Shaping a nanobody against an archaeal glycine cleavage H protein

The target is an archaeal H protein of the glycine cleavage system. Its binding site is built mostly from strands, with some helix and loop, and mixes small side chains with charged ones.

Target sequence: MVSIGDFTFPEDRSYSRDHIWVKVEEKDARTAVMGIDGMGYAIAGKISIIRVKKGGKPTAKGKTFGTMESGKGVVPLKSPLSGVITDVNPLMEEKKFDVMVNDPFEHWLVKIQYDDPSELDDLIKGAGEITKWAKIELAKMKK

Starting binder, a 113-residue nanobody: QVQLQESGGGLVQAGGSLRLSCAASGNTSSIYVMGWYRQAPGKEREFVAAILRSGRAFYADSVKGRFTISRDNAKNTVYLQMNSLKPEDTAVYYCASGAQKYWGQGTQVTVSS

Predicted structure:
């Protein structure tokens, strides 16, 4: 568990620079779970709605798979992986976004069938790299 | 590299059926998702159906209940059974793999009223 300011980052998963965490579910089947880290939610502000692509829809690394809307505007959710979205968290349909924001690492957004396992190598992983990145991100928030 | 070849397109009257095939060759062990997309003249390419290696299938709302995607892993072939066809289904149908990394050449489906 990495702690930077008021934010925590579990080490059992990887992070994109856009604050999408990725937890591999089944390595041989190339399935993973994706969500937004706590700092990503804090940057976006008070969330009014989160929208993501439906199951069966493709996405690519760096492309938008969803959006977060708040009083500050609309934040794109950029996929860290190329593949097909297979599941959307039922809390999205129930519009229980406060539940998701309050437990960011317990409440995933989507599951993905990814195609290219080498894209996992570009993610931020391990205590050292998470700490280095999160400190830079925290400094940006305080400006 | 993966090569995809579609077949089975043609002209059919509304209410009729067609079965499309997509044969994959090359490094097929790298294929985890196969899908069908279609493009009508003057429109953007749209998702039709996808099937995972596990057999789990997904469909666009416009084709649910009418189309069935399946795969034969021994033949490295994916099928799209299209029933109750409508003129709105008229399009070039493309097979795709690997989050749209590999594409076939497309097969024309024309549904006459």
């Amino acid at each position: 568990m990495v702690s930077i300011g008021d934010f925590t980052f579990p080490e059992d998963r990887s992070y994109s620079r856009d604050h999408i965490w990725v937890k591999v579910e089944e390595k041989d089947a190339r399935t993973a779970v994706m969500g937004i880290d706590g700092m990503g939610y804090a940057i976006a502000g008070k969330i009014s709605i989160i929208r993501v692509k439906k199951g069966g829809k493709p996405t690519a690394k760096g492309k938008t798979f969803g959006t977060m809307e708040s009083g500050k505007g609309v934040v794109p959710l950029k996929s860290p992986l190329s593949g097909v979205i297979t599941d959307v968290n039922p809390l999205m349909e129930e519009k229980k976004f406060d539940v998701m924001v309050n437990d960011p690492f317990e409440h995933w957004l989507v599951k993905i069938q990814y195609d290219d396992p080498s894209e996992l190598d570009d993610l931020i992983k391990g205590a050292g790299e998470i700490t280095k990145w999160a400190k830079i991100e925290l400094a940006k928030m305080k400006k | 590299q993966v090569q995809l070849q579609e077949s089975g397109g043609g002209l059919v009257q509304a209410g009729g059926s067609l079965r499309l095939s997509c044969a994959a060759s090359g490094n097929t062990s790298s294929i985890y998702v196969m899908g069908w997309y279609r493009q009508a003249p003057g429109k953007e390419r749209e998702f039709v159906a996808a099937i995972l290696r596990s057999g789990r299938a997904f469909y666009a709302d416009s084709v649910k209940g009418r189309f069935t995607i399946s795969r034969d892993n021994a033949k490295n072939t994916v099928y799209l059974q299209m029933n109750s066809l409508k003129p709105e289904d008229t399009a070039v149908y493309y097979c795709a793999s690997g989050a749209q990394k590999y594409w076939g050449q497309g097969t024309q489906v024309t549904v006459s009223s």

Every structure and binding verdict here is computed, with no experiment behind it. Numbering is sequential along each chain and follows no antibody scheme.

In the starting model, the binder's CDR1 loop lies against target D28 to R30, V84 and Q113. CDR2 reaches target G55, G56, T86, D87 and Q113, while CDR3 meets target P58, S82 and D115. Each step mutates the baseline, meaning the best design so far, and is compared with it.

Step 1. Problem: Do G98L and A99W together hurt or help predicted binding?

Solution: They hurt greatly. In the baseline's CDR3, G98 grazes target D115, while A99 rests against target S82 and D115 and hydrogen-bonds to D115 through its backbone. The variant cannot be placed reliably on the target. Two bulky side chains may crowd this spot, though neither can be singled out.

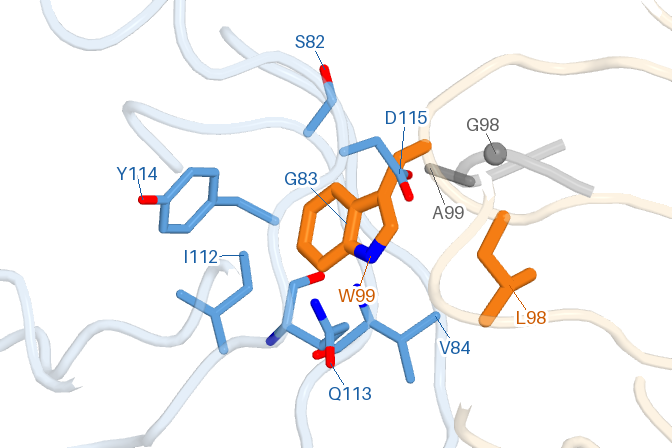
G98L and A99W overlaid on the earlier pose near target S82 to V84 and I112 to D115, with old side chains gray, new ones orange and target residues blue. These views use one predicted model apiece and draw its polar contacts as dashes; the text counts only contacts that most of the models share.

Step 2. Problem: What verdict would you give V33P?

Solution: Strongly unfavourable; predicted binding goes down. Binder V33, in CDR1, sits against target V84 and Q113, and with proline there is no credible binding arrangement. Proline restricts the backbone and lacks an amide hydrogen, so it may distort the loop.

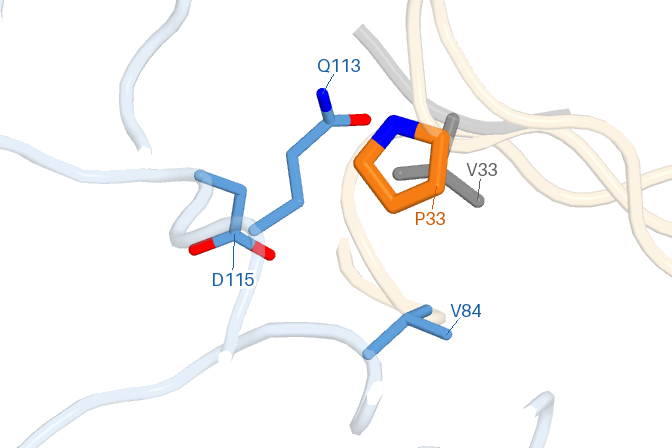
V33P beside target V84, Q113 and D115.

Step 3. Problem: What is the impact of S30R and R53I on binding strength?

Solution: Predicted strength increases, and both mutations join the baseline. In CDR1, binder S30 brushes target R30, whereas the new arginine brushes target D28. In CDR2, binder R53 has no lasting contact, and isoleucine just reaches target Q113. A positive charge near an aspartate is plausibly useful, but such faint contacts do not show which mutation matters.

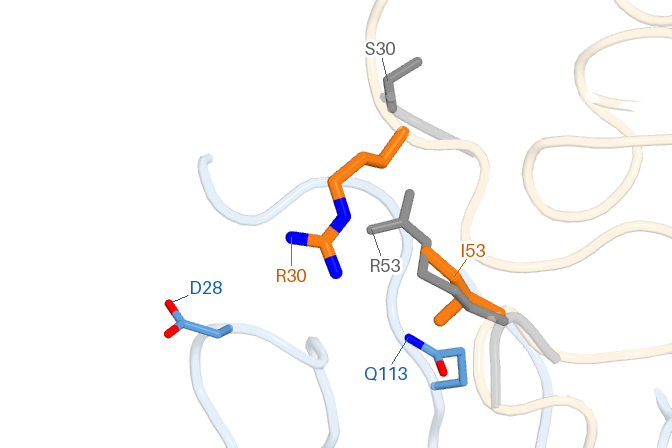
S30R and R53I with target D28 and Q113.

Step 4. Problem: Does F58M improve recognition of the target?

Solution: No, predicted recognition worsens sharply. Binder F58, in CDR2, lies across target G55, G56 and T86, and the methionine variant has no dependable placement. Glycines leave the backbone exposed, offering a surface that a flat ring probably covers better than a flexible chain.

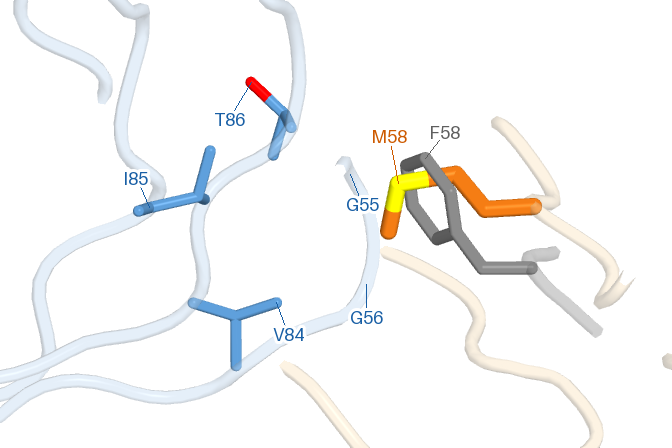
F58M with target G55, G56 and V84 to T86.

Step 5. Problem: Does L52N hurt or help binding?

Solution: It is predicted to hurt badly. Binder L52, in CDR2, nestles against target T86 and Q113, and with asparagine the complex becomes uncertain. The two side chains are similar in size, which suggests that leucine's nonpolar surface and particular shape matter here.

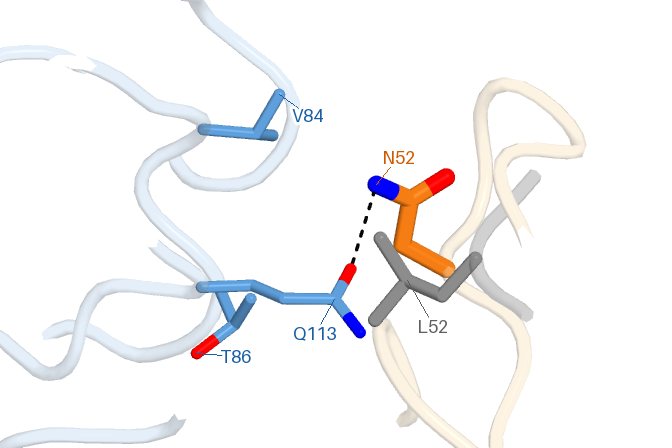
L52N beside target V84, T86 and Q113.

Step 6. Problem: What is your verdict on R56Y with G98K?

Solution: Unfavourable; modelled binding falls steeply. Binder R56, in CDR2, hydrogen-bonds to the backbone of target T86 and forms a salt bridge with target D87, while binder G98 only skims target D115. No trustworthy complex emerges for the variant. Tyrosine cannot supply that salt bridge, but the lysine could also disturb CDR3.

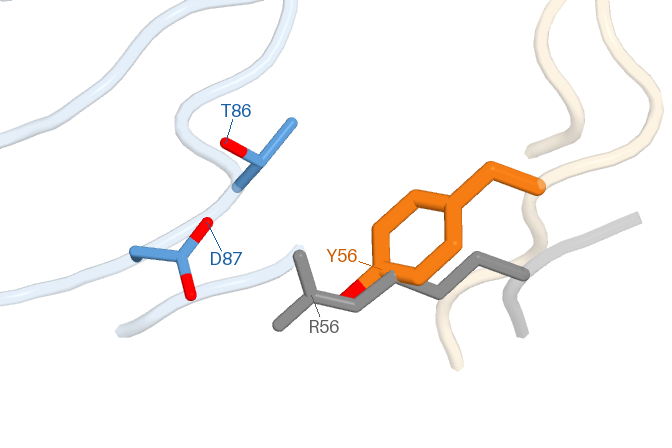
R56Y with target T86 and D87.

Step 7. Problem: How does R30N in the binder affect binding strength?

Solution: Predicted strength is essentially unaffected, so the baseline keeps arginine. A light touch on target D28 gives way to a hydrogen bond between the asparagine and target R30. A new hydrogen bond need not be a net gain, perhaps because its partners must give up bonds to water.

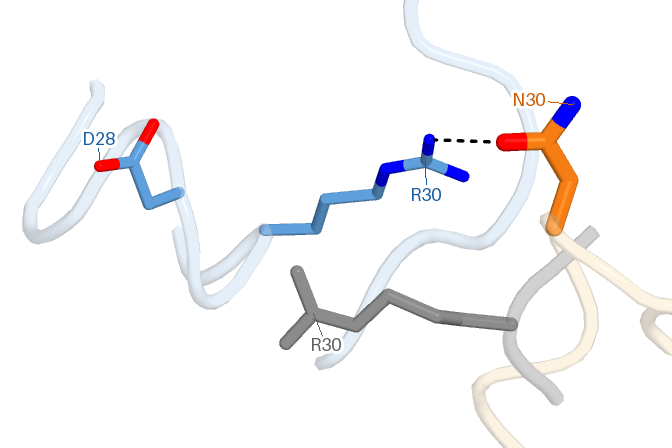
Binder R30N with target D28 and R30.

Step 8. Problem: Do R30Y and F58N confer better recognition?

Solution: No, computed recognition is far worse. The baseline has binder R30 just touching target D28 and binder F58 covering target G55, G56 and T86; the variant finds no convincing position. Given step 4, losing the ring at position 58 is the likelier cause, though the tyrosine may contribute.

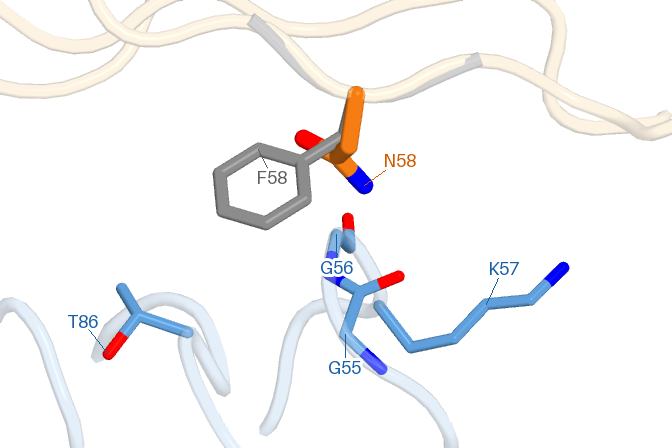
F58N overlaid on the earlier pose, with target G55, G56, K57 and T86.

Step 9. Problem: Does Q100T hurt or help?

Solution: It helps predicted binding, and joins S30R and R53I in the baseline. This CDR3 residue leans on target P58 both before and after, so the contacts do not explain the gain. Threonine is shorter and less flexible than glutamine, and may give up less freedom when it settles against the proline ring.

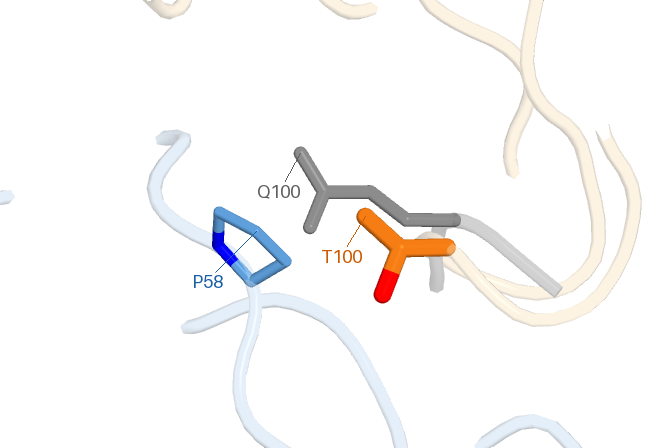
Q100T beside target P58.

Step 10. Problem: What verdict do R56V and F58H deserve?

Solution: Very unfavourable; expected binding goes down. Valine can reproduce neither the arginine's salt bridge to target D87 nor its hydrogen bond to target T86. Histidine offers target G55, G56 and T86 a smaller, more polar ring than phenylalanine. The variant has no reliable pose, and either mutation could be responsible.

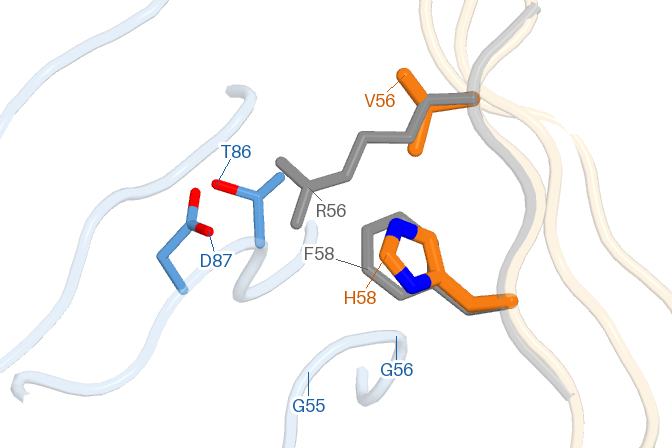
R56V and F58H overlaid on the earlier pose, with target G55, G56, T86 and D87.

Step 11. Problem: What do F58I and A99S do to binding strength?

Solution: Predicted strength decreases dramatically. Binder A99 now rests on target G83 and retains its backbone hydrogen bond to target D115, but the variant's contacts cannot be established. Serine could in principle keep a backbone bond, so suspicion falls more on branched isoleucine replacing the flat ring over the target's glycines.

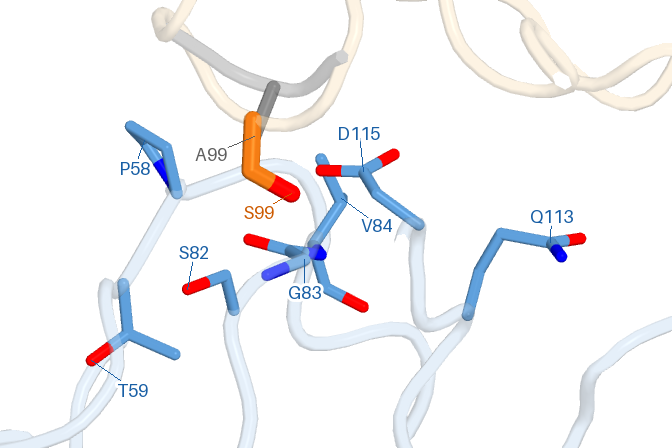
A99S overlaid on the earlier pose, with target residues including P58, S82, G83 and D115.

Step 12. Problem: Does S29R improve recognition?

Solution: No; predicted recognition is about the same, and serine stays. Neither side chain at this CDR1 position makes a persistent contact with the target, so the added charge appears to find no partner.

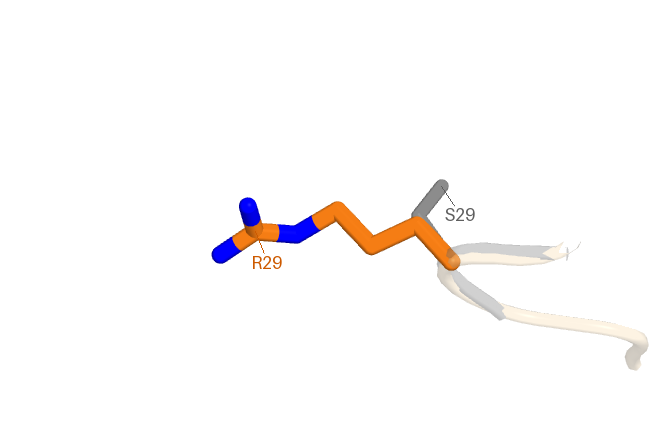
S29R, with no target residue close enough to draw.

Step 13. Problem: Do L52V and R56Y hurt or help?

Solution: They hurt predicted binding severely, leaving the binder's placement unresolved. Valine is still nonpolar but may fall short of target T86 and Q113, which leucine reaches. Tyrosine again removes the charge that pairs with target D87. The two effects cannot be separated.

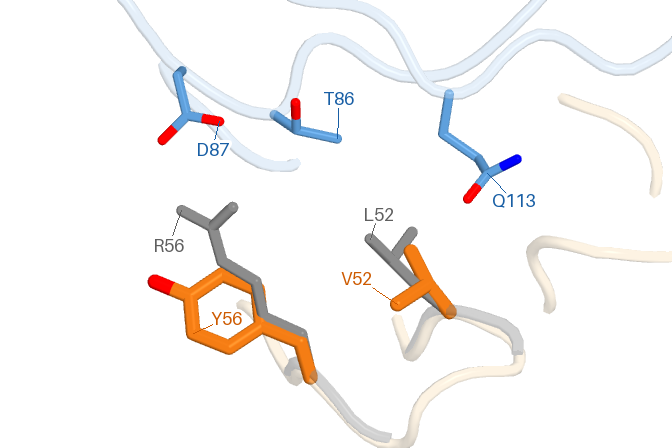
L52V and R56Y overlaid on the earlier pose, with target T86, D87 and Q113.

Step 14. Problem: How would you judge Y32L?

Solution: Unfavourable; predicted binding drops a long way. Binder Y32, in CDR1, presses against target A29, R30 and Q113 and hydrogen-bonds to the backbone of target D28. Leucine keeps the packing partners but loses the bond. Target Q113 also loses contact with binder L52 and gains it with binder V33. Nonpolar bulk alone seems a poor substitute for tyrosine's ring and hydroxyl.

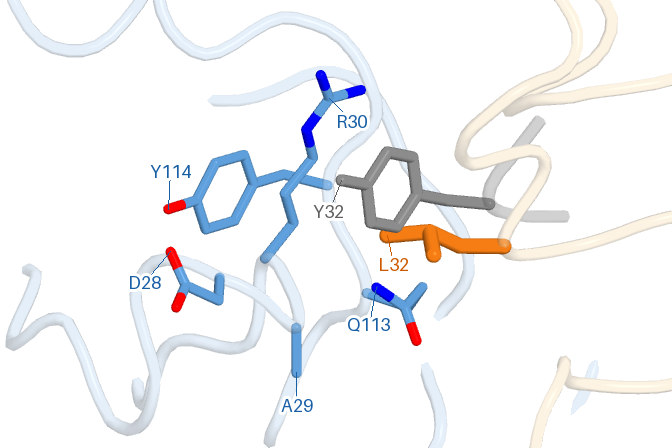
Y32L with target D28, A29, R30, Q113 and Y114.

Step 15. Problem: What is the impact of R56A and F58L?

Solution: Computed binding strength decreases greatly, and no well-defined complex remains. Alanine removes the side chain that bonds to target T86 and D87, while leucine replaces the ring over target G55 and G56. Both losses plausibly count, in line with earlier steps.

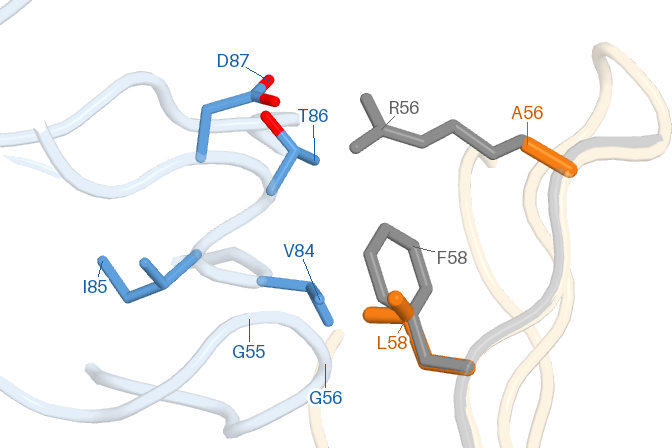
R56A and F58L overlaid on the earlier pose, with target G55, G56 and V84 to D87.

Step 16. Problem: Do R30G and Y32W improve recognition?

Solution: No, predicted recognition worsens. In the current baseline, binder R30 and Y32 both hydrogen-bond to the backbone of target D28, and both bonds disappear. Glycine merely grazes target R30 and D115. Tryptophan stays against target A29 and R30 but leaves Q113, which binder V33 picks up. A larger ring apparently does not make up for the lost bonds, though either mutation may be at fault.

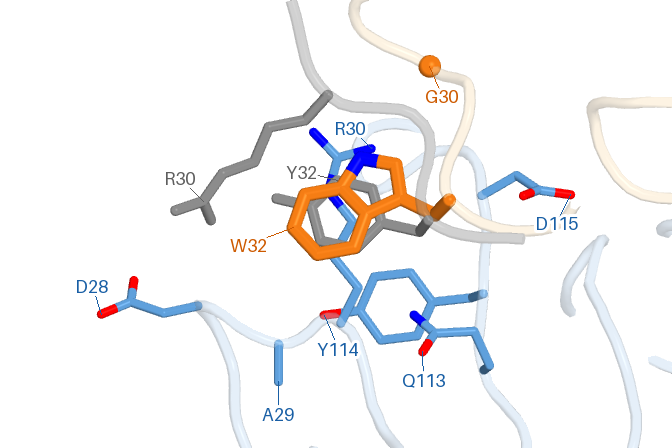
Binder R30G and Y32W with target D28 to R30 and Q113 to D115.

Step 17. Problem: Does V33S hurt or help binding?

Solution: It is predicted to help greatly, and enters the baseline. Serine sits against target V84 just as valine does, and the differences appear elsewhere. The backbone of binder S29 gains a hydrogen bond to target R30, binder R30 forms a salt bridge with target D116, and binder A50 meets target G56. Binder framework residue Y37 loses touch with target P58. The smaller side chain may let the nanobody settle into a better fit.

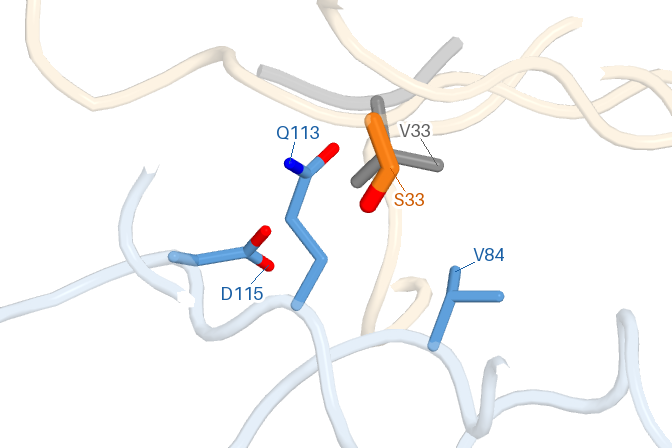
V33S beside target V84, Q113 and D115.

Step 18. Problem: What verdict would you give L52P?

Solution: Strongly unfavourable; predicted binding goes down, and leucine stays. Binder L52 now touches target V84 as well as T86 and Q113, whereas the proline variant cannot be positioned with any certainty. Proline probably lacks the reach and may also strain the CDR2 backbone.

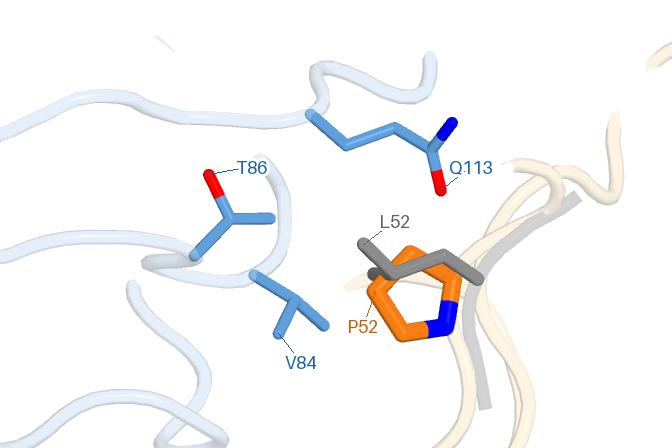
L52P beside target V84, T86 and Q113.

The best design overall comes from step 17 and carries S30R, V33S, R53I and Q100T. Its interface is modelled with confidence, and its predicted binding is far better than the starting binder's.

Final sequence: QVQLQESGGGLVQAGGSLRLSCAASGNTSRIYSMGWYRQAPGKEREFVAAILISGRAFYADSVKGRFTISRDNAKNTVYLQMNSLKPEDTAVYYCASGATKYWGQGTQVTVSS

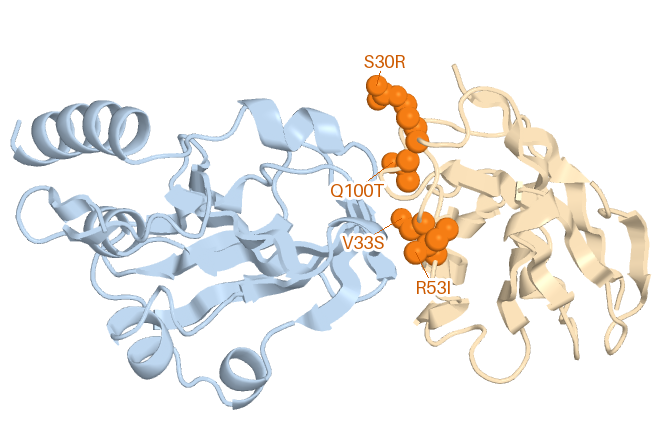
The final complex, with the target pale blue, the binder pale orange and side chains that differ from the start as orange spheres.

What does this target want from a binder? In CDR2, the predictions favor phenylalanine at 58, a flat nonpolar ring over target G55, G56 and T86, and leucine at 52 against target V84, T86 and Q113. They also favor arginine at 56 for target D87 and the T86 backbone, although that residue is only ever mutated alongside another. In CDR1, they favor tyrosine at 32, which combines packing with a hydrogen bond to the backbone of target D28.

Around that core, the predictions favor compact side chains: serine at binder position 33 against target V84, and threonine at 100 against target P58. Binder R30 and I53 are favored as a pair. In the final model, the arginine pairs with target D116, and the isoleucine lies against target Q113 and hydrogen-bonds to it through its backbone.

The predictions argue against proline at binder positions 33 and 52, against enlarging 98 and 99 together, and against assuming that one hydrophobic side chain can replace another at 32 or 58. They favor keeping Y32, L52, R56 and F58 in the binder and adjusting the fit around them.